Side-chain recognition between a nanobody and a Gordonia serine/threonine protein kinase

A protein surface that mixes charged and nonpolar groups poses a chemical problem: a binder must displace water from the nonpolar parts without stranding a charge or hydrogen-bonding group. The site considered here, formed mainly by helices and loops of a serine/threonine protein kinase from Gordonia, was such a surface. Every structure and outcome below was computed, and none rests on a binding measurement.

The target sequence, possibly a single domain of the protein: MTTSPTALLHAWPASALAAWAAARDAGRCAADDVLATLHHYAQVHELDPGGGILELLATVSGPAHLCVRMPAPGDAQGLPPGRPTDAAMTTRELLLVDDREPGASGPTRPLALIPIGTAERCRWQSMRYDAEIAVDRLVADDSLGELEYELKEATGTAATLIAGLSGARRRAPADLRDALAARVAAAQIDLPPHDLPRVDRVLASTAQIDGILSLVGSGALGDSGSQLNAADDQFRRLSSLTRRARSAAVNAVIAEFRYR

The starting nanobody (VHH): EVQLLESGGGEVQPGGSLRLSCAASGFTFSSYAMSWYRQAPGKQREWVSTIDRSGNTYYAESVKGRFTISRDNAKNTLYLQMSSLRAEDTAVYYCAKFNEGGFPVNEEFMSWGQGTLVTVKP

The two are predicted to dock like this:
Amino acid sequence: MTTSPTALLHAWPASALAAWAAARDAGRCAADDVLATLHHYAQVHELDPGGGILELLATVSGPAHLCVRMPAPGDAQGLPPGRPTDAAMTTRELLLVDDREPGASGPTRPLALIPIGTAERCRWQSMRYDAEIAVDRLVADDSLGELEYELKEATGTAATLIAGLSGARRRAPADLRDALAARVAAAQIDLPPHDLPRVDRVLASTAQIDGILSLVGSGALGDSGSQLNAADDQFRRLSSLTRRARSAAVNAVIAEFRYR
Amino acid sequence: EVQLLESGGGEVQPGGSLRLSCAASGFTFSSYAMSWYRQAPGKQREWVSTIDRSGNTYYAESVKGRFTISRDNAKNTLYLQMSSLRAEDTAVYYCAKFNEGGFPVNEEFMSWGQGTLVTVKP
Repeated sequence: MTTSPTALLHAWPASALAAWAAARDAGRCAADDVLATLHHYAQVHELDPGGGILELLATVSGPAHLCVRMPAPGDAQGLPPGRPTDAAMTTRELLLVDDREPGASGPTRPLALIPIGTAERCRWQSMRYDAEIAVDRLVADDSLGELEYELKEATGTAATLIAGLSGARRRAPADLRDALAARVAAAQIDLPPHDLPRVDRVLASTAQIDGILSLVGSGALGDSGSQLNAADDQFRRLSSLTRRARSAAVNAVIAEFRYR
Repeated sequence: EVQLLESGGGEVQPGGSLRLSCAASGFTFSSYAMSWYRQAPGKQREWVSTIDRSGNTYYAESVKGRFTISRDNAKNTLYLQMSSLRAEDTAVYYCAKFNEGGFPVNEEFMSWGQGTLVTVKP
């Protein structure tokens, strides 16, 4: 009997939920479309404390603001210290819900939704921040145009890293290409239909860079520990950039539905 | 195969200290960020501390100032020095290997040890 949990079927479930909830609130899809999308991530979805998928959907229905953040240790993406921020250090994804009536603005103590689980069961931790956060102003200040430019340069850096490391590889080059493609596919976010070509380009670039970083981190490229140590600052910078860019792109989709 | 073996847990009085160790093998230890997590009975596993490849350290608010994470790359060992222990620190403590760019879908986000029990007696 296997007792170890597997990962979620798809990455970034909070981003998917937020974007589809925004589309539903805008009349661009039905509630059943949101449910179908969540099913892509796990068979069962629960709200903790005390609820199932219907309570989860109610939580994200008609809020004043929705905002995704993608924190990591040492990079809280503007989130204040607190239990919700610490919890998101595992999932690297957090959905802020300003659950006041539409039209409200300025600081509030929002709900944080933090999904964790496996393909079998995704549990959405719901915690209210003690600190006040202006959810409407927390969206990253970086423009998608500037982020796209940075990602173009970062893609070249990542390609150079994998090329240098693959010289000591354990696998044939074709196997590495297939492994990268699989990681890129796994990093896709199930977003509602939208006509935002810059968002699509930004998300594609982040998936490529994250796929490369994941492949390097897996040890599939060999045992060149000194090469990996020398690239440490590059890995950290690339990872920080993809988190900022992904968060900005998802929030741009949410904003498109909420303010169009 | 990644192997992470925690040790150093035990019973301690409030205000006491313990040092946890995690012996790592099956990967180039110095190339990865490493973390400690803990899980109290009936609660979800929670992040405690991370040390990255460059030696930068990060702490959850509940342990900041009381716990110190460190690593010895020559011995492939991760440490957690715990001081000023409290009853709420009672938990199983897990060593975790942190993968840059990893995703939950690929199970490469974290690799886990078996855990070591820390009990702070009332």

Residues are numbered sequentially along each chain, not by an antibody convention. Each nanobody mutant was made from, and compared with, the best design up to that point, called the template.

1. P to L at position 104, in CDR3, came out far behind in the prediction. The proline had only grazed target A7 and L8, yet with leucine the nanobody could not be placed reliably. So little contact hardly explains the loss; the proline ring may instead have restrained the shape of the loop. The starting design remained the template.

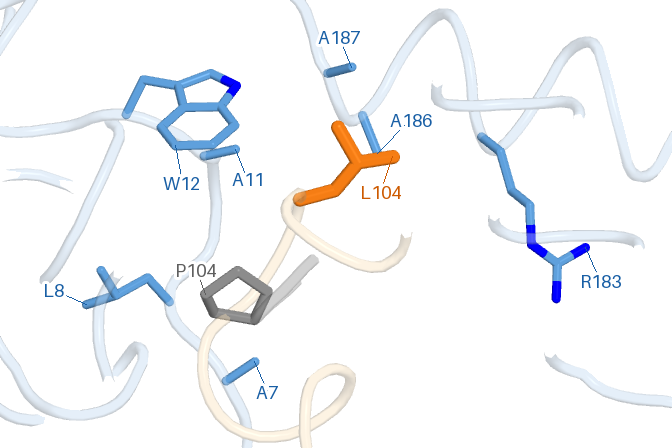
P to L at position 104, overlaid on the template's pose near target A7, L8 and W12, with the old side chain gray, the new one orange and target residues blue. Only one of the repeated predictions is pictured each time, with dashes for its possible hydrogen bonds; the text follows the consensus of the predictions, so the two can differ.

2. R to Y at position 53 in CDR2, with N to M at position 106 in CDR3, was far inferior by the score. Binder R53 had lain against target D232 and F235, forming a salt bridge with the aspartate, whereas N106 had no lasting partner. The mutant gave no dependable binding mode and was dropped. Loss of the ion pair is a plausible cause, though neither substitution was tested alone.

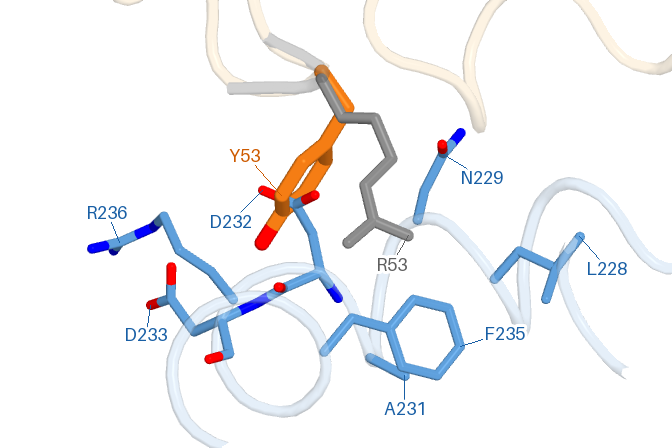
R to Y at position 53, overlaid on the template's pose near target D232, F235 and R236.

3. N to Y at position 106 and E to D at position 108, both in CDR3, came out ahead in the prediction. Where the asparagine had been unengaged, the tyrosine rested on target R183 and A186, in a helix. The shorter acid kept the salt bridge to target R183 and added a hydrogen bond to S214, although binder Y32 lost its hold on target G217. Added aromatic surface, a better-placed carboxylate or both could account for the gain. Both substitutions entered the template.

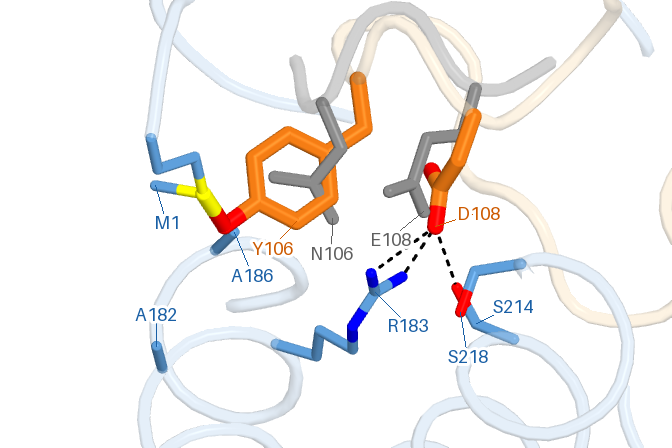
N to Y at position 106 and E to D at position 108, with target R183, A186 and S214.

4. With E to H at position 100, in CDR3, the mutant was inferior by the score. The glutamate had touched target R236 and S239 and hydrogen-bonded to the serine. Histidine lay against target F235 and R236 and reached S239 through a backbone hydrogen bond. The nanobody shifted, and its framework residues Y37 and W47 lost contacts with target M89. That disturbance, or the removal of an acid beside an arginine, may have been the cost. Glutamate was retained.

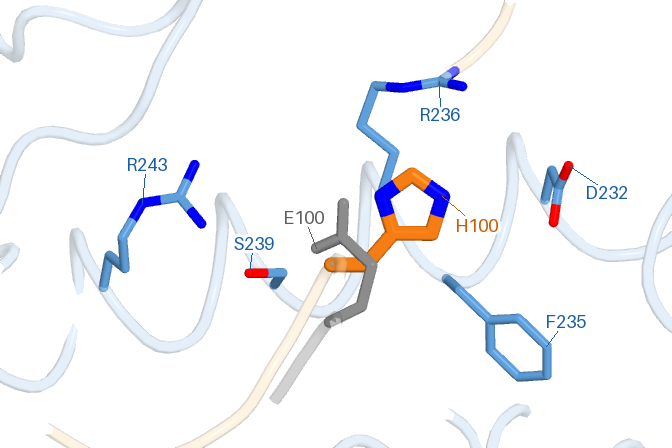
E to H at position 100, with target F235, R236 and S239.

5. Y to T at position 58 in CDR2, combined with P to M at position 104 in CDR3, fell far behind in the prediction. In the template, the tyrosine had met target G74 and the proline target W12; the mutant found no credible placement and was set aside. This agreed with a need for proline at 104, as in mutant 1, but removing the aromatic ring may also have contributed.

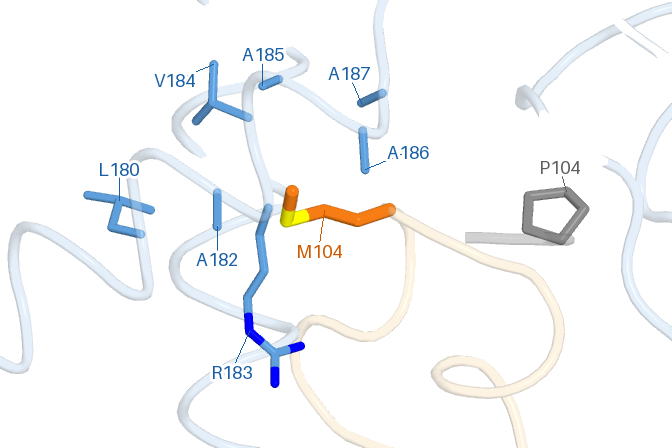
P to M at position 104, overlaid on the template's pose near target R183, A186 and A187.

6. F to D at position 98, in CDR3, proved far superior by the score. The phenyl ring had simply leaned on R92, in a target loop, whereas aspartate formed a salt bridge with it. Elsewhere, binder E61 gained contact with target P81. The likeliest reading is that this arginine was better served by an opposite charge than by a nonpolar face. D98 was carried forward.

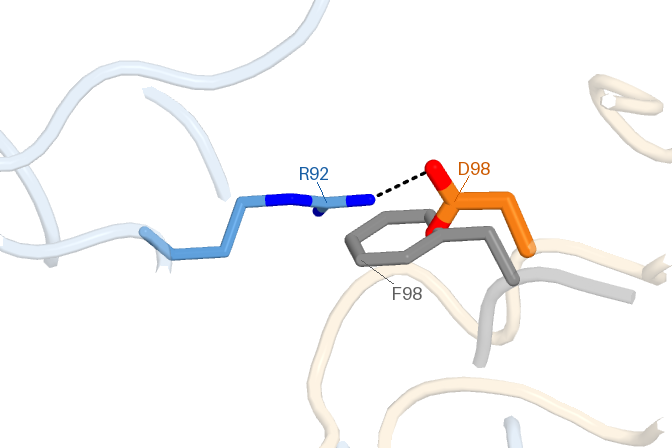
F to D at position 98, with target R92.

7. K to T at position 97, at the base of CDR3, put the mutant far behind in the prediction. Lysine had donated a hydrogen bond to the backbone of target G217; threonine, presumably too short, made no persistent contact. Binder S31 also lost its hydrogen bond to target N229, and binder D52 came close to the like-charged target D232. The lysine, which may have helped hold the interface in register, stayed.

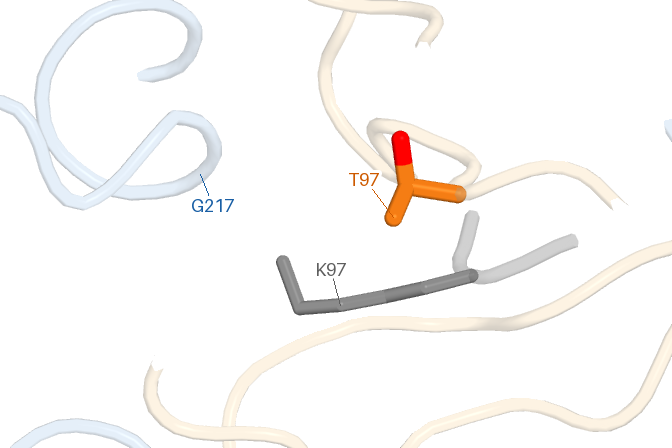
K to T at position 97, with target G217.

8. The CDR3 pair F to E at position 103 and D to W at position 108 was inferior by the score. The phenylalanine had nestled against target R183, A187, D210 and S214, and the aspartate had paired with R183. Neither replacement engaged the target steadily. Glutamate may have been unwelcome near target D210, and tryptophan could not supply a salt bridge, but the two effects were not separated. The template was unchanged.

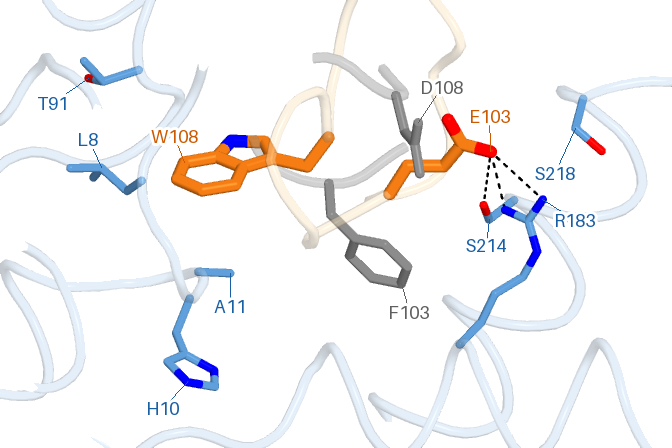
F to E at position 103 and D to W at position 108, with target R183, S214 and S218.

9. T to Y at position 28 in CDR1, together with D to Y at position 98 in CDR3, came out far behind in the prediction. Binder Y28 kept the threonine's contact with target G225 and added D223. Binder Y98 lay against target R92 and hydrogen-bonded to it, but the salt bridge was gone. In light of mutant 6, the missing charge was the likelier cause, although Y28 could not be cleared. Neither substitution was kept.

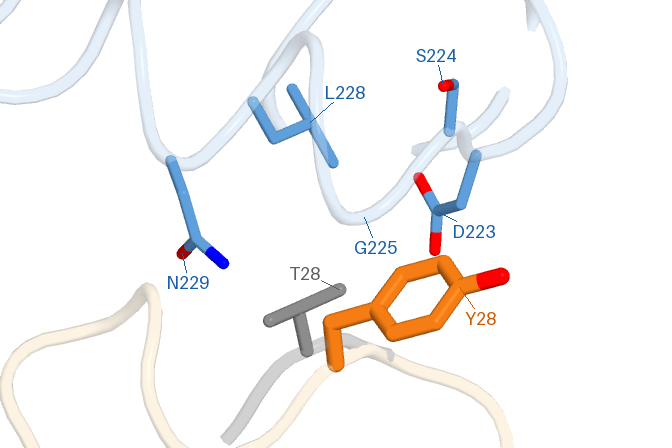
T to Y at position 28, with target D223 and G225.

10. The substitution of G to Y at position 101, in CDR3, was superior by the score. Glycine had merely brushed target D210, L213 and S214. Tyrosine settled against the helical target residues L213, F235 and S239 and hydrogen-bonded to D232. The nanobody moved, its Y32 trading target L228 for G217 and S218. A ring tipped with a hydroxyl apparently suited this nonpolar patch with its polar edge, and Y101 joined the template.

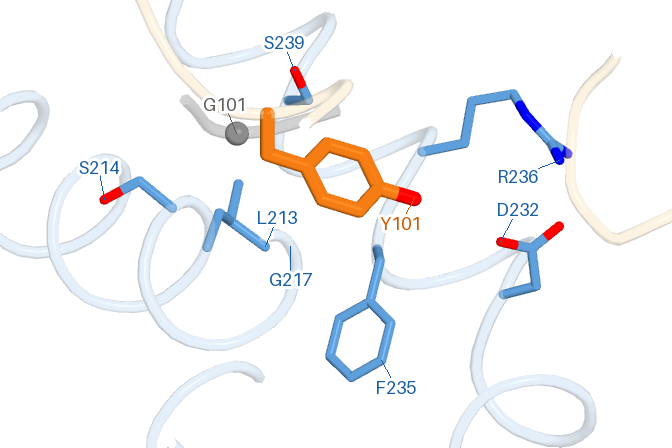
G to Y at position 101, with target L213, D232, F235 and S239.

11. F to I at position 103, in CDR3, came out about level in the prediction. Phenylalanine by now touched target W12, D210 and R246, of which isoleucine kept only W12. The other contacts therefore seemed to add little. The template kept F103.

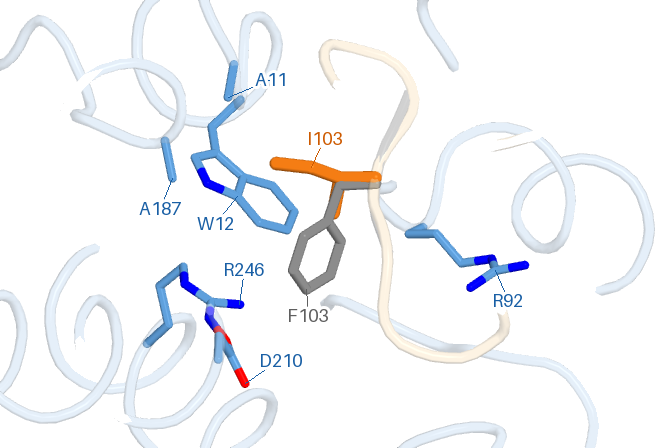
F to I at position 103, with target W12, D210 and R246.

12. F to V at position 103 was roughly equivalent by the score. Valine reached target W12 and D210 but not R246, and was not adopted. All three nonpolar residues at this position had met target W12, suggesting that a modest hydrophobic group sufficed and a ring was optional.

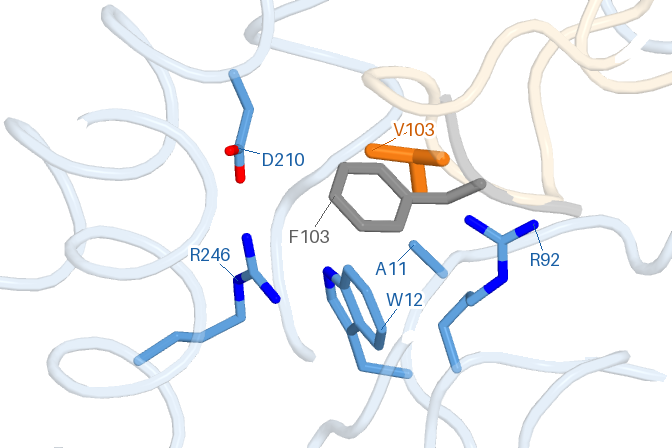
F to V at position 103, with target W12, D210 and R246.

13. S to F at position 111, at the end of CDR3, left the prediction essentially unchanged. Serine had no regular partner, and phenylalanine only skimmed target T3. Binder G102 gained a backbone hydrogen bond to target R92, while binder Y32 lost a hydrogen bond to target D223, changes that may have offset each other. Serine remained.

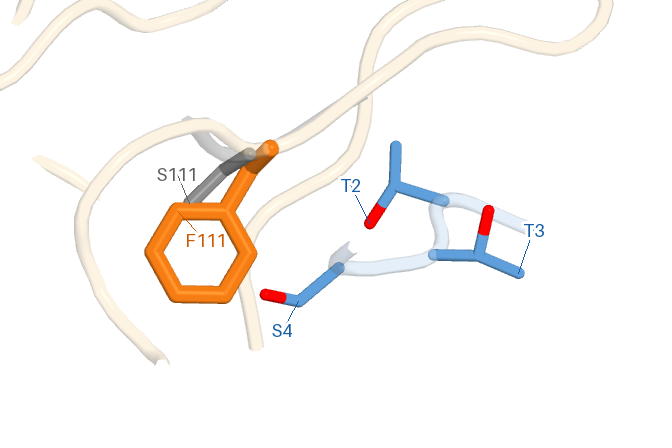
S to F at position 111, with target T2, T3 and S4.

14. S to K at position 111 was on a par with the template by the score. Like serine, lysine made no sustained contact with the target, as would be expected of a position at the margin of the interface. It was not carried forward.

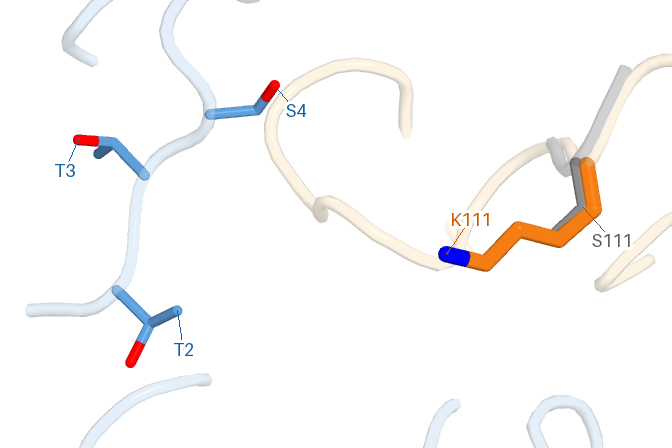
S to K at position 111, with target T2, T3 and S4.

The best design overall was mutant 10, which carried F to D at position 98, G to Y at position 101, N to Y at position 106 and E to D at position 108. It came out far ahead of the starting nanobody in the prediction, and its interface was modelled with confidence.

Its sequence: EVQLLESGGGEVQPGGSLRLSCAASGFTFSSYAMSWYRQAPGKQREWVSTIDRSGNTYYAESVKGRFTISRDNAKNTLYLQMSSLRAEDTAVYYCAKDNEYGFPVYEDFMSWGQGTLVTVKP

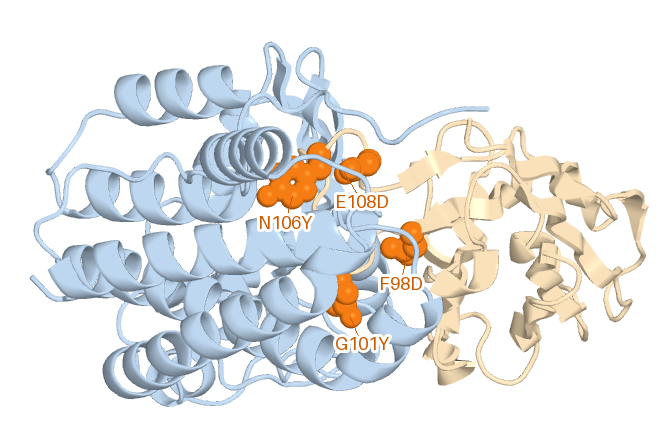
The whole final complex, with the target pale blue, the nanobody pale orange and the side chains that differ from the start as orange spheres.

The predictions favored a CDR3 that answered the target's arginines with acids and covered its helices with aromatic rings. The clearest single-substitution evidence supported aspartate at 98 opposite target R92, lysine at 97 reaching the backbone of target G217, proline at 104, and tyrosine at 101 against target L213, F235 and D232. Glutamate was preferred to histidine at 100, and tyrosine at 106 with aspartate at 108 was favored as a pair around target R183. In CDR2, arginine at 53 facing target D232 and tyrosine at 58 on target P73 and G74 appeared worth keeping, though each was changed only alongside another residue. Position 103 accepted nonpolar side chains of different sizes, and position 111 tolerated both bulk and positive charge. The changes to avoid, by these predictions, were those that removed a salt bridge, shortened the lysine at 97 or replaced the proline at 104.